The target is a YlbF family regulator from Eubacteriales.

Target sequence: MNNLFEQARELANALLETKEGKKYQEAKYIFEGDNESIEMLQEYAKKTQDFQMRMQRGEAGPEFENAREELNKFVMQMKENTIITELFKAEGEFNQMVSSVMDIFNATLMGESEQQGGGCCGGGCGGCSGCH

Starting binder: SISLGLIVLLFVREADDPETVEFAYEAARYILRRLARRAKNPRERRRYRRQLEQLEQLYYAIIKEFRRRRRRR

The two are predicted to dock like this:
Amino acid sequence: MNNLFEQARELANALLETKEGKKYQEAKYIFEGDNESIEMLQEYAKKTQDFQMRMQRGEAGPEFENAREELNKFVMQMKENTIITELFKAEGEFNQMVSSVMDIFNATLMGESEQQGGGCCGGGCGGCSGCH
Amino acid sequence: SISLGLIVLLFVREADDPETVEFAYEAARYILRRLARRAKNPRERRRYRRQLEQLEQLYYAIIKEFRRRRRRR
């Protein structure tokens, strides 16, 4: 009776308790406690916003190329930050595992409901990101 | 108008390095997701979510282009 919502909650907790879930939660914890890493991502956001404004103005020439080069150098700096790279790696692995679990869930629905058609993402779209 | 994600992907295309493009995409995605969670009103939140959708579509378009260029070589 309590079952569908409680089962969903239990599944989410089980996903968080996996090796991938624990690794992602740890990586987030480490990142959120490291001011240098947080500031690095904030600076990245500022540099990309500045570059966007320059493009919108139709800028070209040395100042525009310098801004592009500075942004690229900053991305290379971020790639050397292991707190940030481990965060992205852990998030990707967790999301991949969650996606695999959701594939099993959807396949089960399709097997029980295949005559109805249209599953979770009917004939229009699957996954919701990048979908045609 | 030009989104944060588009700017990121335009500059990294000249690096001709899919790993760098992926990293820049992940960084932009993380920032936009954080901004959406911390948005002060629903209008601002929707703006960030639309930017996330644009970023993802552009990222996959860029990666597809890298694969096409690699096949020509």

The structures and effects below are all model predictions, and none has been checked by experiment.

What does L4R+F23W do to the starting binder? The mutant is predicted to bind worse. In the parent, L4 in helix 1 rests on target T48, and F23 in helix 2 lies among target M78, K79, I84, T85 and F88. The model cannot place the mutant reliably, so either the new charge or the larger ring could be responsible.

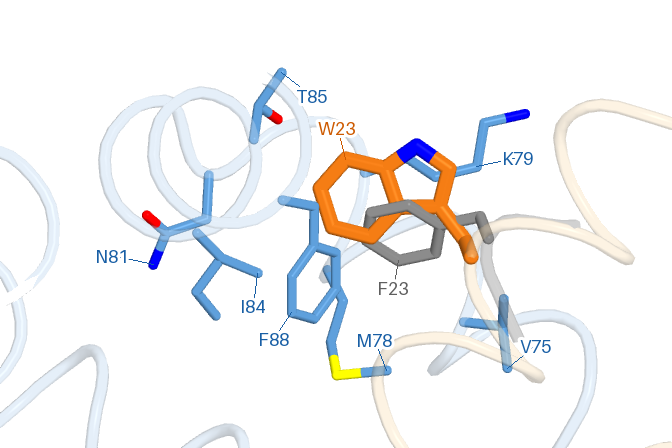
F23W near target M78, K79 and F88, with the old side chain gray, the new one orange and target residues blue. The close-ups each come from a single predicted structure, whose polar contacts are dashed; some don't hold up in repeat predictions, and the text doesn't count them.

How about E14Q+D17W, in the loop between those helices? Computed binding goes down. The parent's E14 forms a salt bridge with target R68, while D17 only grazes target K79. Removing acids beside these basic residues plausibly hurts, though the mutant's position is too uncertain to tell.

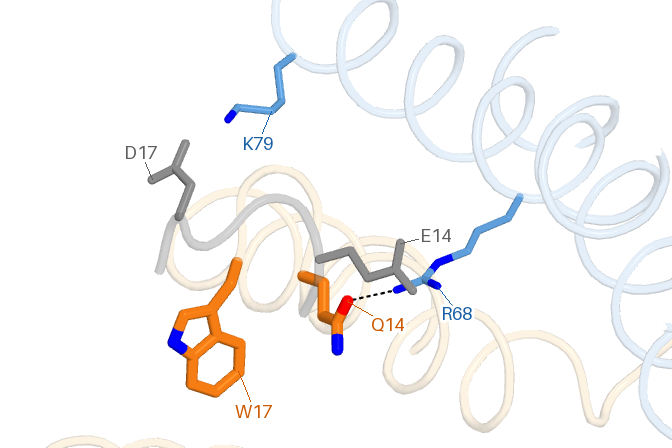
E14Q and D17W with target R68 and K79.

Does I7Y+E26G make a difference? Predicted binding stays about the same, and the parent is kept. The binder repositions, with Y7 retaining isoleucine's contacts with target F51 and M55 but losing Q52. G26 gives up most of glutamate's contact with target F88.

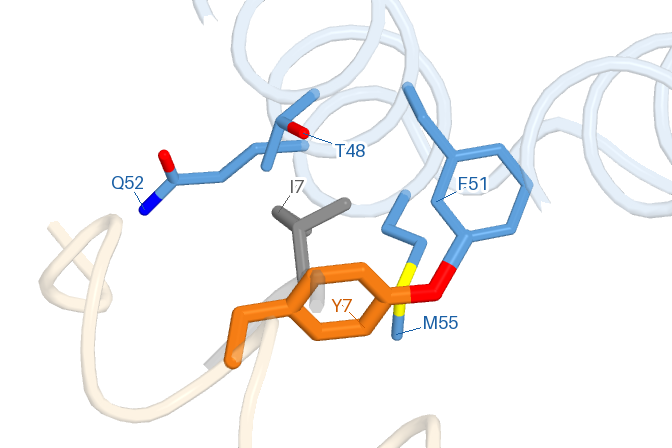
I7Y with target F51, Q52 and M55.

What happens with F23L+A28I? The pair is predicted to impair binding. It replaces the ring beside target M78 and F88 and enlarges an alanine that just brushes target Y44. No dependable arrangement emerges to show which matters.

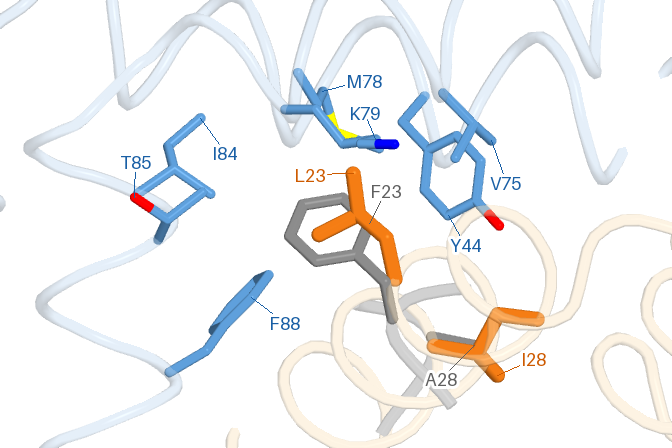
F23L and A28I with target residues including Y44, M78 and F88.

And A27G+Y30F, both in helix 2? Computed binding is essentially unchanged, so the parent stays. G27 loosens alanine's hold on target Y44 and F88. F30 keeps target L41, L87 and F88 and trades F31 for E91, suggesting that the tyrosine hydroxyl is dispensable here.

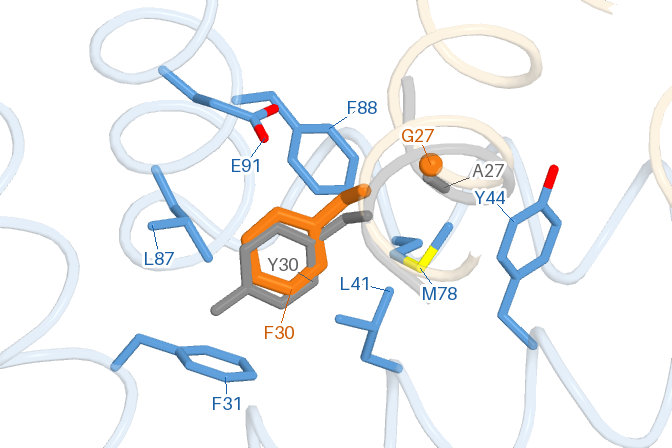
Y30F and A27G with target L41, Y44, F88 and their neighbors.

Where does F23V+R33K lead? This mutant is predicted to bind better and becomes the parent. V23 keeps target M78 and K79, leaves I84, T85 and F88, and picks up V75. K33 preserves arginine's salt bridge with target E91, while binder A24 and A27 gain target V75 and M78. Valine may let helix 2 settle more snugly, but size alone is no explanation, since the leucine mutant fared worse, and K33 may contribute.

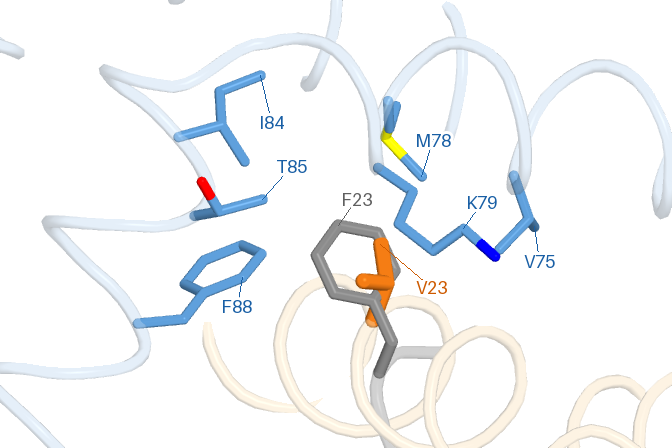
F23V with target V75, M78, K79 and F88.

What comes of L9I+R13L? Computed binding rises sharply, making this the new parent. Neither old residue had a lasting contact. Now the binder sits differently: I9 meets target T48 and L71, and L13 lies against target N72, with a backbone hydrogen bond to it. Binder V8 and V12 also reach target M55, and V12 reaches F51. The gain probably reflects helix 1 covering more of this greasy surface.

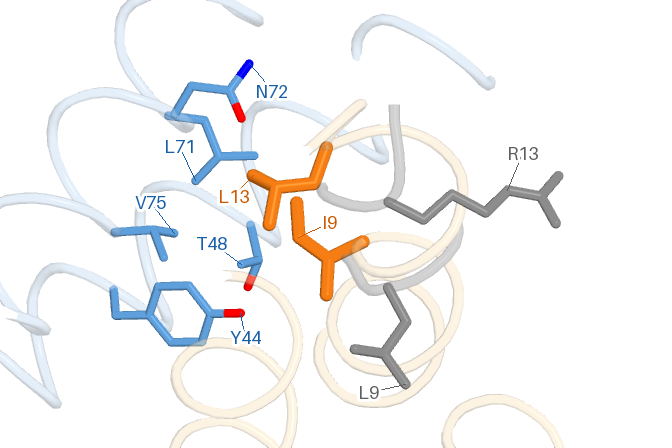
R13L and L9I near target T48, L71 and N72, with the old binder overlaid on the new pose.

How does L13T+E26G compare? It is less likely to bind, by the model. T13 loses both of leucine's links to target N72, G26 nearly lets go of target F88, and helix 1 sheds contacts as the binder moves. E26G was tolerated earlier, which points tentatively to threonine, though the parent has since changed.

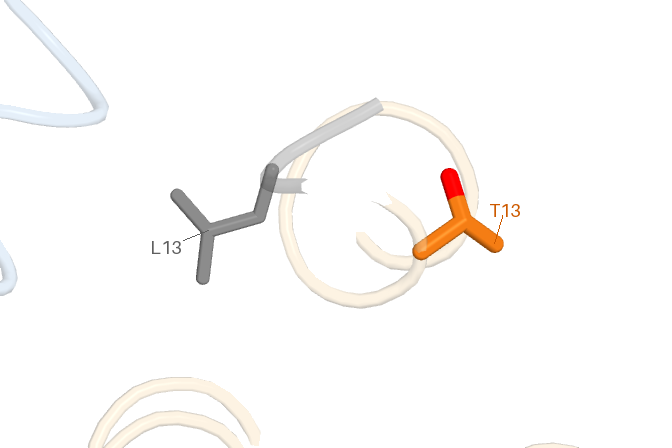
L13T with the old binder overlaid on the new pose and no target residue near enough to draw.

What about A24K+A28Q? These changes are predicted to diminish binding. K24 stays against target V75 but swaps a backbone hydrogen bond to Y44 for a hydrogen bond to N72, while Q28 only skims target Y44 and T48. Binder I9 loses target T48 and L71, so the longer side chains may be displacing helix 1.

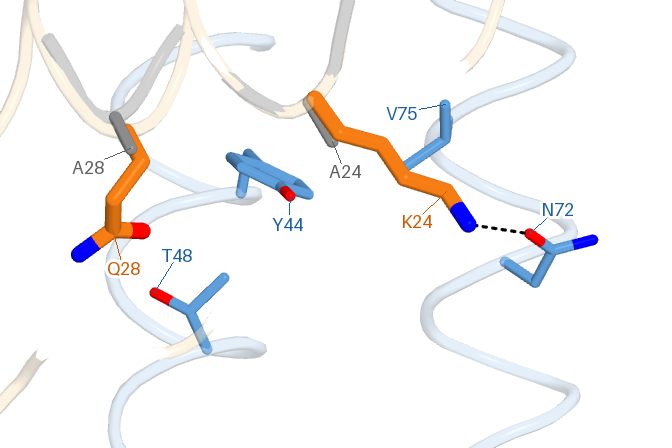
A24K and A28Q with target Y44, T48, N72 and V75.

Does I2E+L4V matter, at the start of helix 1? Predicted binding holds about level, and the parent remains. E2 touches target Q49 and V4 touches target Q52, just as their predecessors did. This polar edge seems undemanding.

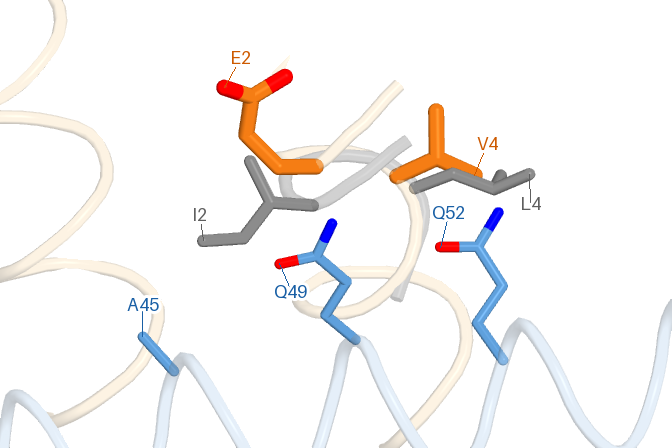
I2E and L4V with target A45, Q49 and Q52.

How does A27G+R29K fare? The mutant is predicted to bind worse. Alanine's methyl was nestled among target Y44, M78 and F88, which glycine scarcely reaches, and K29 loses arginine's salt bridge to target E91. Helix 1 contacts also reshuffle. Either loss could count, although lysine does reach E91 from position 33.

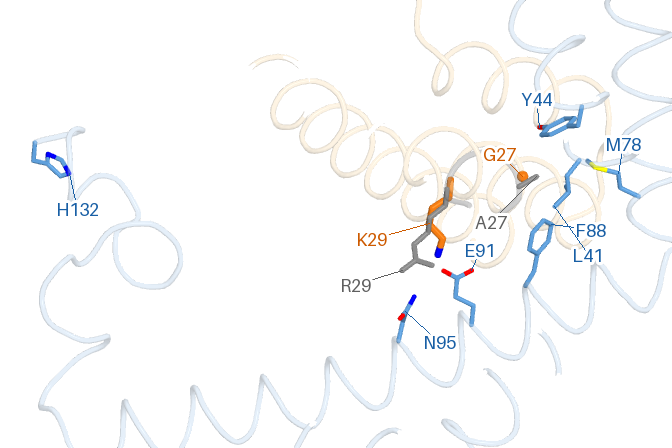
A27G and R29K with target residues including Y44, F88 and E91.

What is the effect of I9F+F11G? It is predicted to improve binding, and the mutant takes over as parent. F9 keeps target T48 and L71 and adds Y44, F51 and N72, while position 11 has no persistent contact before or after. A few contacts elsewhere lapse, including binder L13's packing against target N72. The ring probably fills this hydrophobic hollow better, though G11 may play a part.

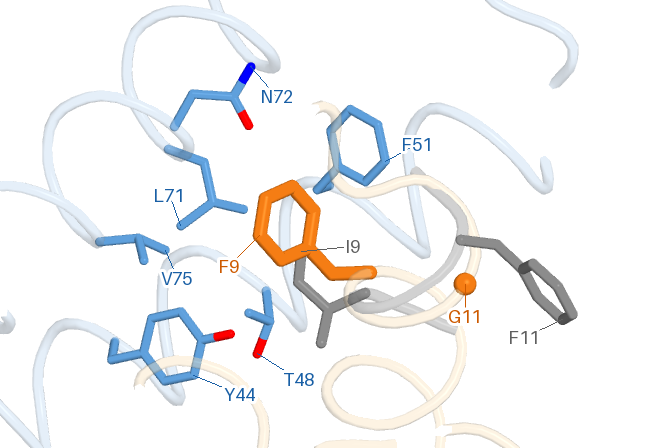
I9F and F11G with target Y44, T48, F51, L71 and N72.

What follows from V8L+A27G? Computed binding falls. L8 holds target M55 but loses Q52, and G27 again withdraws from target Y44, M78 and F88. Glycine leaves a gap and tends to destabilize helices, but it was tolerated in the starting binder, so its cost may depend on context.

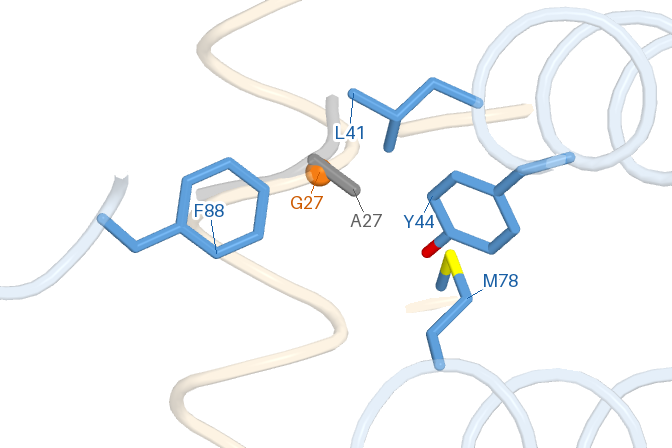
A27G with target L41, Y44, M78 and F88.

And A28Q+I31V, along helix 2? This mutant is predicted to bind much worse. Q28 forms a hydrogen bond to target Y44, and V31 adds Y44 to its contact with target A45. But the binder shifts, with L6 losing target Y44 and T48, and V8 losing M55. The new hydrogen bond may come at the expense of helix 1's fit.

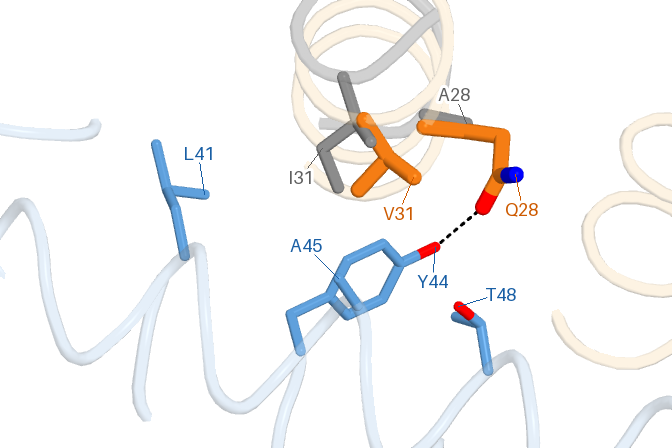
I31V and A28Q with target L41, Y44, A45 and T48.

What does I2P+E26G do? Computed binding drops steeply. Position 2 is marginal to the interface either way, and G26 loses most of its contact with target F88. Binder V8 and F9 also lose target Q52 and T48, respectively. Proline and glycine could both disturb their helices, but the contacts do not explain so large a drop.

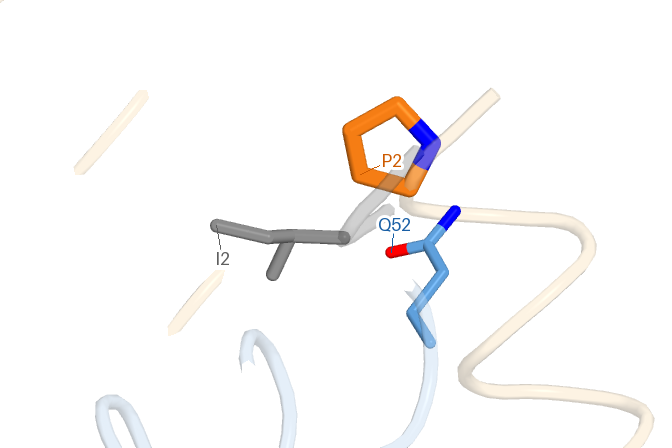
I2P near target Q52, with the old binder overlaid on the new pose.

Does I31V+E56R change anything? Predicted binding is much the same, and the parent stands. V31 meets target A45 as isoleucine did, and position 56 in helix 3 stays clear of the target. That makes A28Q the likelier cause of the loss with A28Q+I31V.

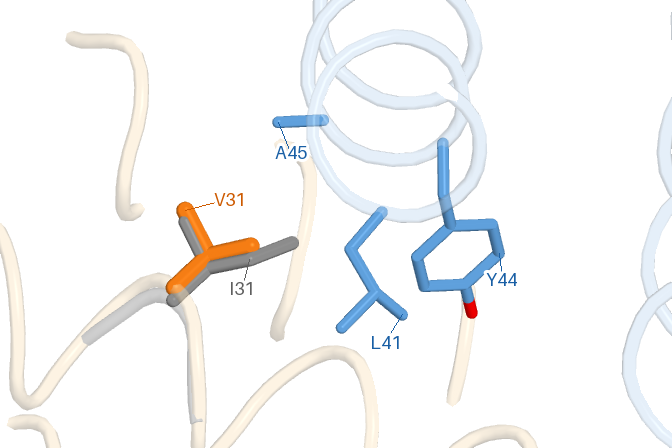
I31V with target L41, Y44 and A45.

What about V8L+A28Q together? They are predicted to impair binding severely. L8 loses valine's contacts with target Q52 and M55, and Q28 presses against target Y44. Binder L6 loses that tyrosine, and F9 loses target T48. As before, extra bulk at position 28 seems to crowd helix 1, though leucine may add to the damage.

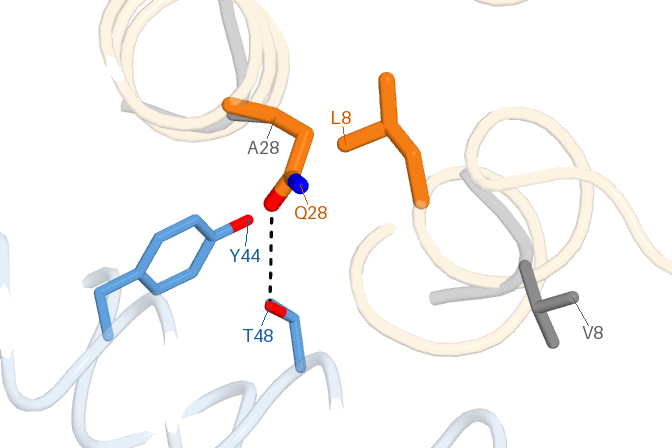
V8L and A28Q near target Y44 and T48, with the old binder overlaid on the new pose.

How does F9L+K40R turn out? The mutant is far less likely to bind, by the model. L9 keeps target Y44, T48 and L71 but no longer reaches F51 or N72. Loop position 40 is off the interface with either residue, so the missing ring is the probable cause, consistent with the earlier gain from I9F+F11G.

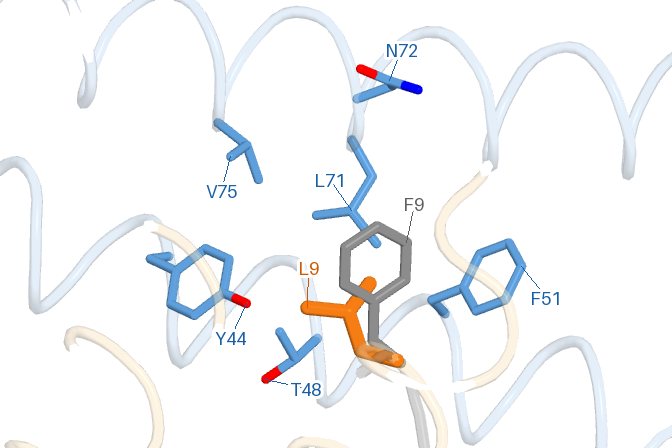
F9L with target Y44, T48, F51, L71 and N72.

The best design overall is therefore the I9F+F11G mutant. Relative to the start it carries L9F+F11G+R13L+F23V+R33K, and it is predicted to bind far better, with a confidently modelled interface.

Final binder: SISLGLIVFLGVLEADDPETVEVAYEAARYILKRLARRAKNPRERRRYRRQLEQLEQLYYAIIKEFRRRRRRR

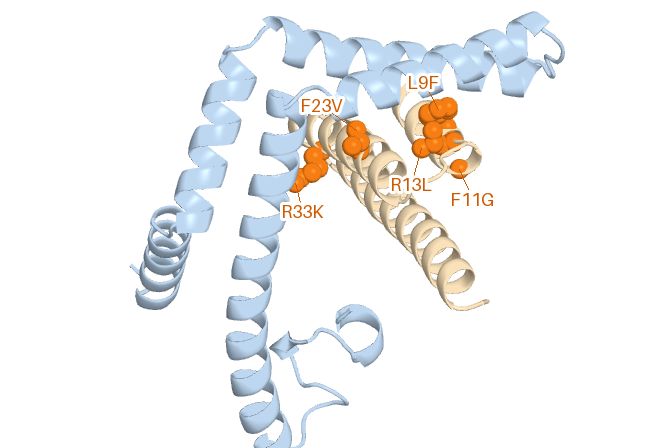
The final complex, with the target pale blue, the binder pale orange and side chains that differ from the start as orange spheres.

For this target, the predictions favor an aromatic ring at binder position 9, set among target Y44, T48, F51, L71 and N72. Hydrophobic L6, V8 and V12 flank it, covering the target's helical surface from Y44 to M55, and leucine appears preferable to threonine at 13. Binder helix 2 does best with compact side chains facing target Y44, V75, M78 and F88: valine at 23 and alanine at 24, 27 and 28. Binder Y30 and I31 extend the hydrophobic contact to target F31, L41 and A45.

Around this core, the favored design pairs opposite charges: binder E14 with target R68, D17 with K79, and R29 and K33 with E91. Binder T20 adds a hydrogen bond to target K79. Positions 2, 4, 31 and 56 allow some variation. Since every change came paired with another, the cautions are inferences, but the predictions argue against bulk at 28, leucine at 8 or 9, proline at 2, removing the loop's acids and, once helix 1 has settled, glycine at 26 or 27.